# Tuning a minibinder against a flavin reductase

The starting design is a helical minibinder of 63 residues that rests mainly on one helix and the following loop of a flavin reductase from an unclassified Micromonospora. All structures and effects on binding described here come from computational prediction, not from experiments.

Target sequence: MTGTGDGHEQEGAFRSVAGRFATGVAVATAVGPDGPVGMTVNSFTTVSLSPRMLLVCLRRDCRLLGAVRRTGRFAVTVLADDQRAEAAWFASRGRPSGADGFTGVTYDAERATGCPRLTDGVAYFGCEAVSADPAGDHAVLIGAVRSAGLLRPTPPLLFVDGHYARVAAPAEAQVAR

Starting binder sequence: METALERLKRRNPEAYRAFMESFRERGGHPDASALFEVGITYREFRQIFREAEIEVARERRQQ

Co-folded model of the target and the binder:
């Protein structure tokens, strides 16, 4: 393989190491010029409690980042463990854009932002964008949280070792005392 | 009754093979581009995805 092949092998090795850090799975959303836009992310974390802030990392070339830069608003929905298909759909490059990409998805407009909220998730955040600074092939999108709440009381979806995973039964139920 | 995955295999065998290969290789985190090329909607994708999970789980129990 040429030099590009070497880069792909190094990325694969890095991805394997990074994947040891288990994450939740979320869909970040915004309203673009052609309608709703959504993208699956696992690079989500809360940043600040006062004021309430969070971040997500988005590829620089994604439609979602463009929509956020235009509107200044986005939402994040944390997915439930039965939403693996939604996670895979919004992670797939080339998926239909705009309303066609959301047809049959269960969502509404989040009140503070108007951004899509996937109502079958477990939690959501409505955000105003604070900054979206480049970091390599991604941008770090910082959001000021304007609304947040719980949705379904179901276990969240996990991502670890490159696979979707589920939360096990509560640790107390699994550990003899 | 014919499942969504069986219908995909019958109607679009090359898209089916590309999707299932990706599905098996990526631990259920597939590249769905071949499905988009044949016009699969989210509703169909959801059914196909769930049925693919069942098929792969069954295959792995048989190995």

The binder's fourth helix lays Tyr42, Phe45 and Phe49 along the target helix from Arg84 to Trp89. Tyr42 hydrogen-bonds to target Glu86, and binder Glu53 forms a salt bridge with Arg84. From the binder's third helix, Phe36 covers target Trp89 and the loop from Ser92 to Pro96, while His29, in a binder loop, meets target Phe159 and Tyr164. Throughout, residues numbered above 63 belong to the target, and all others named are the binder's.

## Step 1: Y42L, F45Y and E53D

Together, Y42L, F45Y and E53D are predicted to be strongly deleterious. Leu42 reaches target Phe90 but gives up Glu86 and Gly104, Tyr45 loses Ala88, and the shorter Asp53 keeps the salt bridge. Poorer packing is a plausible cause, though no one mutation can be blamed. The starting sequence remains the working design.

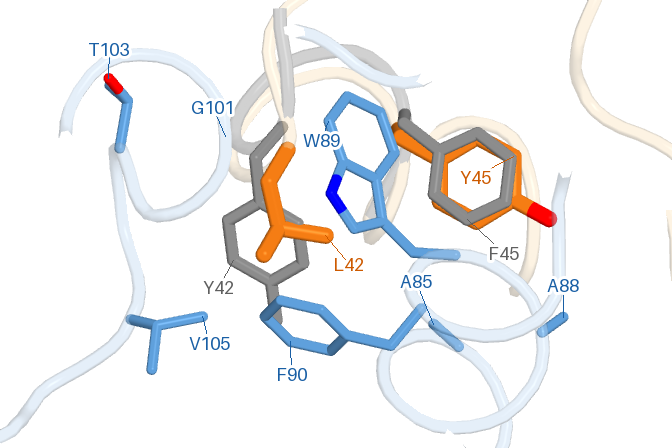
Y42L and F45Y near Ala85 and Trp89, with old side chains gray, new ones orange and target residues blue. Each close-up shows one of several predicted models, with close polar atoms joined by dashes; the text counts only contacts that most of the models share.

## Step 2: Y42F, R46K and F49Y

The combination of Y42F, R46K and F49Y is predicted to be beneficial. Lacking a hydroxyl, Phe42 cannot hydrogen-bond to target Glu86, but it keeps its packing and adds Ala85. Lys46 now pairs with Glu86, while Tyr49 has the same neighbours as before. Binder Thr41 gains contact with target Thr103, and Arg43 forms a backbone hydrogen bond to it, although His29 loses its bond to Tyr164. All three mutations enter the working design.

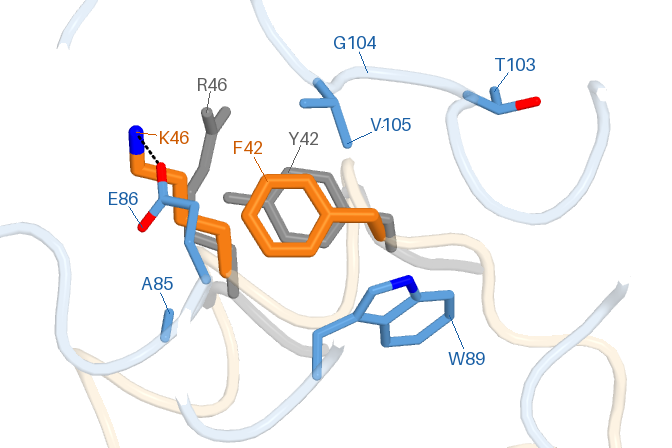
Y42F and R46K beside target Ala85, Glu86 and Trp89.

## Step 3: F36E, T41Y and F42Y

F36E, T41Y and F42Y are predicted to be highly deleterious as a set. Where Phe36 covered target Trp89 and much of the loop, Glu36 touches only Gly94, suggesting that a carboxylate cannot replace the broad ring. Tyr41 trades Thr103 for Pro96 and Asp100. Tyr42 regains its bond to Glu86, but the Lys46 salt bridge and Arg43 backbone bond disappear.

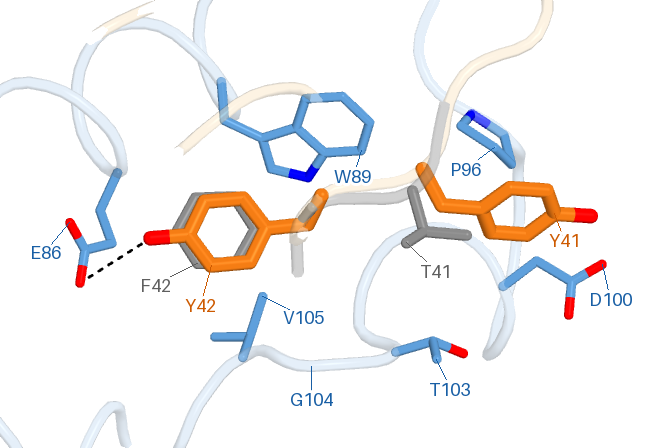
F42Y and T41Y with target Glu86, Pro96 and Asp100.

## Step 4: G28D

G28D is predicted to be neutral. The loop glycine only grazes the target, whereas Asp28 lies against Tyr164 and hydrogen-bonds to its backbone. The cost of drawing a charge away from water may cancel that gain. The working design keeps Gly28.

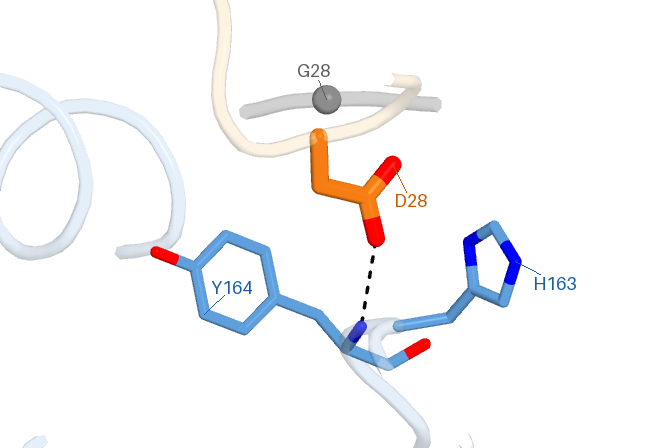
G28D beside target His163 and Tyr164.

## Step 5: H29N, P30Y and E53S

For H29N, P30Y and E53S, the predicted effect is strongly deleterious. Asn29 largely loses the histidine's contact with aromatic Phe159 and Tyr164, and Ser53 gives up the salt bridge to target Arg84. Arg43 also loses its hold on the target loop. A new contact between Tyr30 and Ala88 apparently cannot compensate.

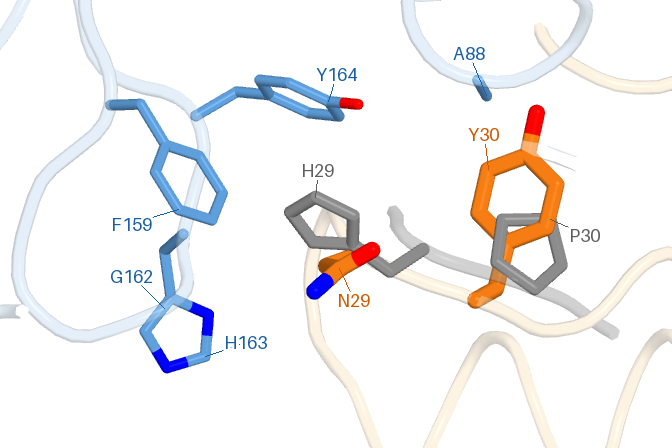
H29N and P30Y near target Ala88, Phe159 and Tyr164.

## Step 6: F42W, R43A and Y49S

Combining F42W, R43A and Y49S is predicted to be severely deleterious. One interface side chain on the fourth helix grows and two shrink. The binder can no longer be placed reliably, so contacts cannot explain the result.

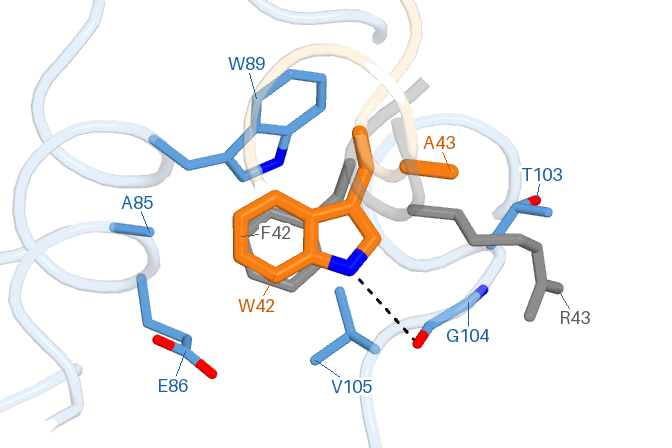
F42W and R43A with target Glu86, Trp89 and Thr103.

## Step 7: A32L

A32L is predicted to be beneficial. On the third helix, Ala32 merely brushes target Ser92, while the longer leucine sits against both Ser92 and Trp89. It probably fills spare room beside the indole ring, extending the nonpolar cover given by Phe36, Phe42 and Phe45. Leu32 joins the working design.

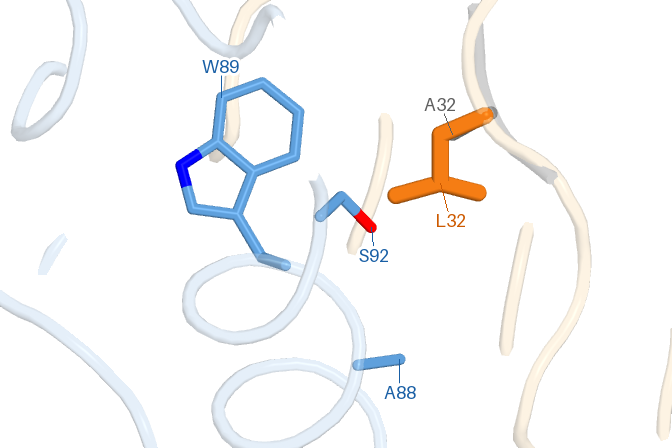
A32L next to target Ala88, Trp89 and Ser92.

## Step 8: A15L, F36G and T41D

A15L, F36G and T41D together are predicted to be strongly deleterious. Gly36 makes a backbone hydrogen bond with target Gly94, but all the ring's packing is gone, which seems the likeliest cause. Position 15, on the second helix, stays off the interface, and Asp41 still touches Thr103. Leu35 gains contact with Trp89 as Leu32 loses it.

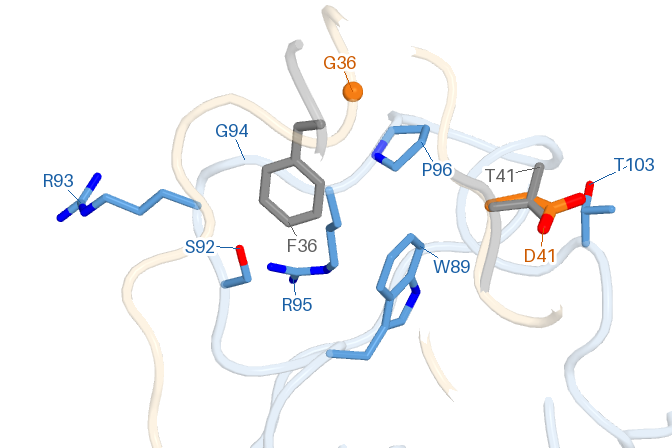
F36G and T41D near target Trp89, Gly94 and Thr103.

## Step 9: H29F, T41I and F42H

A strongly deleterious effect is predicted for H29F, T41I and F42H. Phe29 keeps target Tyr164 but loses Phe159, and the smaller, more polar His42 loses Ala85 and Gly104. Ile41 preserves the Thr103 contact. Packing thins at two separate sites, and either could matter.

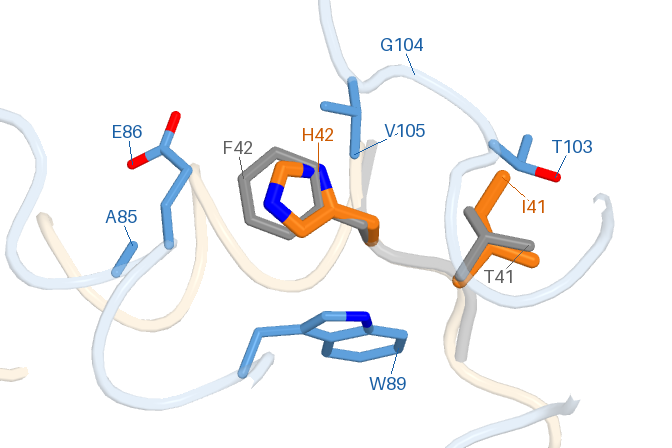
F42H and T41I beside target Glu86, Trp89 and Thr103.

## Step 10: F42T

On its own, F42T is predicted to be highly deleterious. Threonine hydrogen-bonds to target Trp89 and the backbone of Gly101, but no longer reaches Ala85, Glu86, Gly104 or Val105. New polar bonds seem a poor exchange for a ring spanning the target's helix and loop.

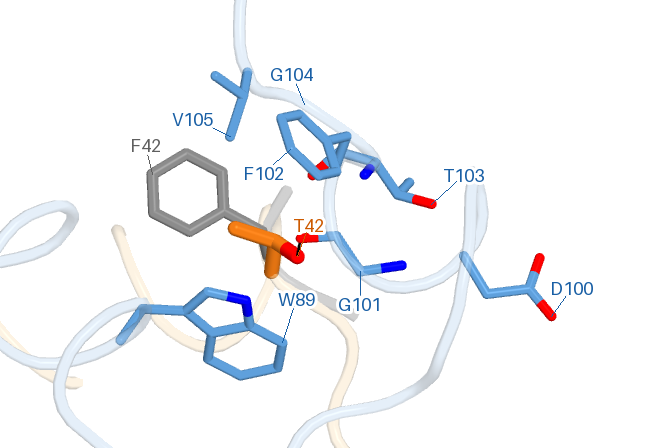
F42T among target Trp89, Gly101 and Thr103.

## Step 11: F42V, R43F and E53K

The set F42V, R43F and E53K is predicted to be strongly deleterious. Val42 is nonpolar but short, gaining target Phe102 while losing Ala85, Glu86 and Gly104. Phe43 keeps the backbone bond to Thr103 but leaves Gly104. Lys53 puts a positive charge beside Arg84, probably turning attraction into repulsion.

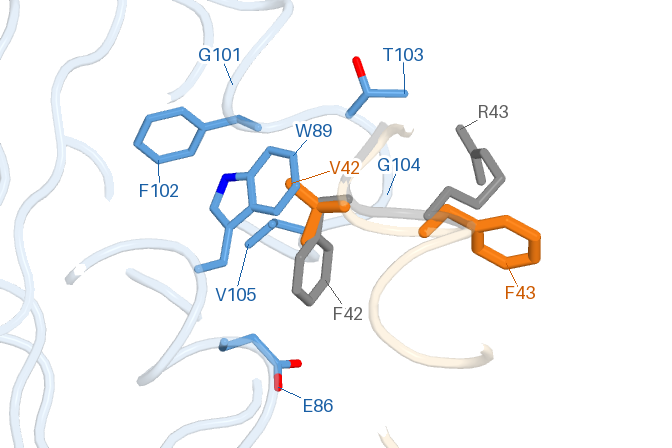
F42V and R43F with target Trp89, Phe102 and Thr103.

## Step 12: F45L

F45L alone is predicted to be severely deleterious. Phenylalanine spans target Ala85 and Trp89, whereas leucine reaches only Trp89. Its neighbours are affected too: Leu32 shifts from Trp89 to Ala88, Phe36 loses Pro96, and Thr41 loses Thr103. The ring may help seat the whole binder, a job that needs shape as well as hydrophobicity.

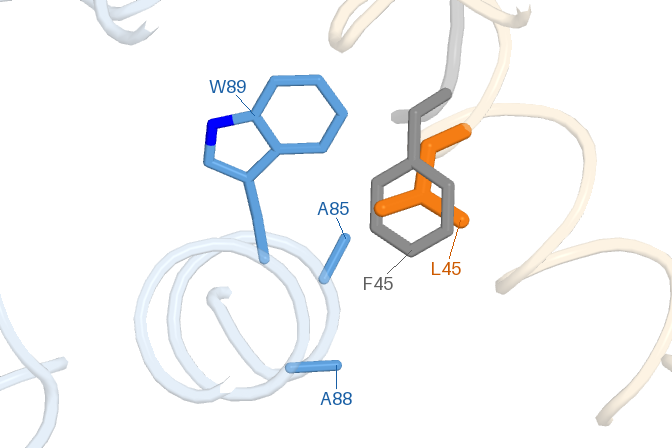
F45L facing target Ala85, Ala88 and Trp89.

## Step 13: I40W

The prediction for I40W is strongly deleterious. At this binder loop position, both side chains only skim target Trp89, so the contacts leave the result unexplained. The bulky indole might disturb the binder's own loop.

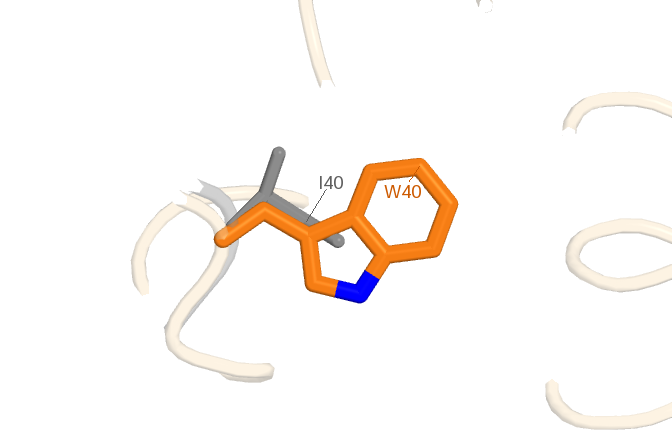
I40W, with no target residue close enough to be drawn.

## Step 14: F36I, I40L and E53S

Made together, F36I, I40L and E53S are predicted to be highly deleterious. Ile36 holds target Gly94 and Arg95 but loses Trp89, Ser92 and Pro96. Ser53 forfeits the Arg84 salt bridge, while Leu40 remains peripheral. Lost packing and lost charge pairing may both contribute.

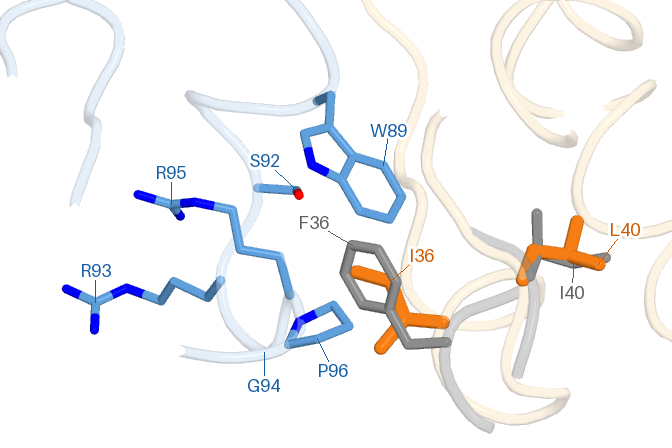
F36I and I40L near target Trp89, Gly94 and Arg95.

## Step 15: Y49F

Y49F is predicted to be neutral. Either ring rests on target Arg84 and Ala85, so the hydroxyl appears dispensable, and F49Y probably added little in step 2. The working design retains Tyr49.

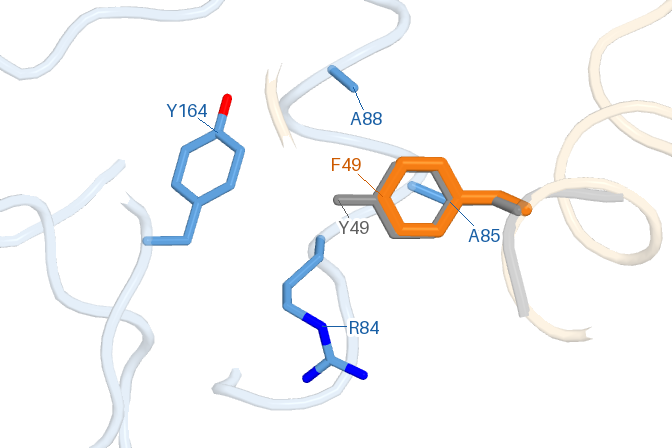
Y49F alongside target Arg84, Ala85 and Ala88.

## Step 16: L32A, F42Y and Y49F

L32A, F42Y and Y49F, which restore three starting residues, are predicted to be strongly deleterious. Ala32 no longer reaches target Trp89, and Phe49 adds Ala88. Tyr42 bonds to Glu86 but leaves Ala85, while Thr41 and Arg43 lose their contacts with the target loop. Since Y49F alone is neutral, positions 32 and 42 are the likelier causes.

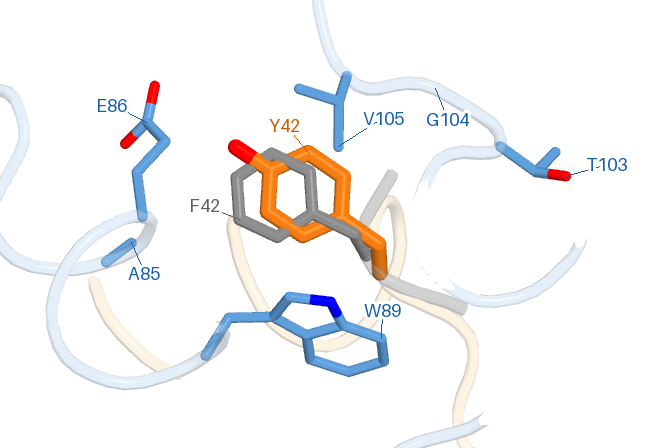
F42Y with target Ala85, Glu86 and Thr103.

## Step 17: F36I, I40M and F45M

The combined effect of F36I, I40M and F45M is predicted to be strongly deleterious. Ile36 retains target Trp89 this time but still misses Ser92 and Pro96. Met45 keeps Ala85 and Trp89, and Met40 hardly meets the target. The losses point to position 36, although flexible methionines could carry costs of their own.

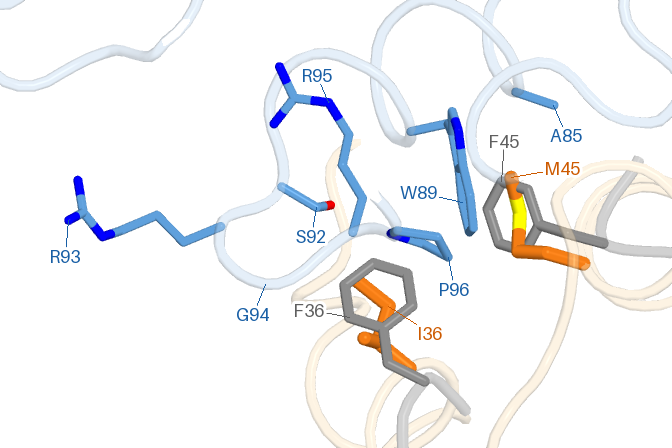
F36I and F45M near target Ala85, Trp89 and Pro96.

## Step 18: F42Y

By itself, F42Y is predicted to be deleterious. The hydroxyl bonds to target Glu86, yet the ring loses Ala85, Thr41 loses Thr103, and Arg43 loses both Gly104 and its backbone bond to Thr103. Accommodating the hydroxyl may ease the binder away from that loop. This supports a role for Y42F in step 2, and the larger penalty in step 16 fits the added loss of Leu32.

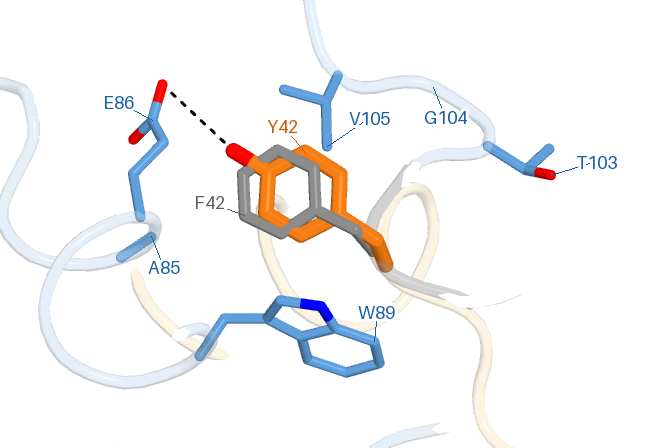
F42Y beside target Glu86, Thr103 and Gly104.

## Step 19: F42H

F42H is predicted to be highly deleterious. Histidine keeps target Trp89 and Val105 and hydrogen-bonds to the Thr103 backbone, but loses Ala85, Glu86 and Gly104. An aromatic ring alone seems insufficient without phenylalanine's size and nonpolar surface. This mutation could account for much of the result in step 9.

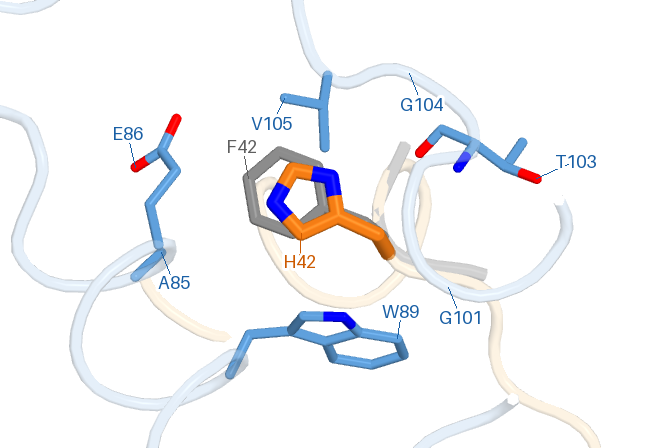
F42H among target Trp89, Thr103 and Val105.

## The final design

The best design overall is the working design from step 7, carrying A32L, Y42F, R46K and F49Y. Together these are predicted to be strongly beneficial relative to the start, and the interface is modelled with confidence.

Final binder sequence: METALERLKRRNPEAYRAFMESFRERGGHPDLSALFEVGITFREFKQIYREAEIEVARERRQQ

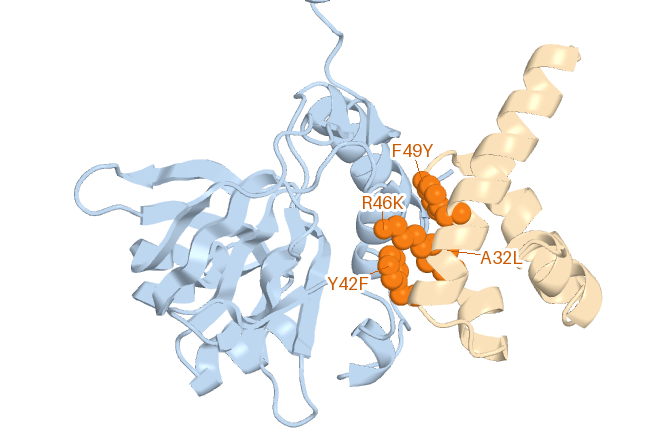
The final complex, with the target pale blue, the binder pale orange and side chains that differ from the start as orange spheres.

## What this target wants from a binder

The predictions favor nonpolar side chains gathered around target Trp89: leucine at binder position 32 and phenylalanine at 36, 42 and 45. Position 42 is the best documented, with phenylalanine preferred to tyrosine and greatly preferred to histidine or threonine. Single mutations also support Leu32 and Phe45, whereas the case for Phe36 rests on combined changes.

Around this core, the favored model has His29 against target Phe159 and Tyr164, Thr41 and the Arg43 backbone against Thr103, and complementary charges pairing Lys46 with Glu86 and Glu53 with Arg84. None of these is tested alone. Position 49 accepts either phenylalanine or tyrosine.

The predictions argue against shrinking the central rings, placing tryptophan at 40 and, less certainly, setting a positive charge beside Arg84. They also discourage trading packing for a hydrogen bond: every single substitution of Phe42 gains such a bond, and every one is predicted to be deleterious.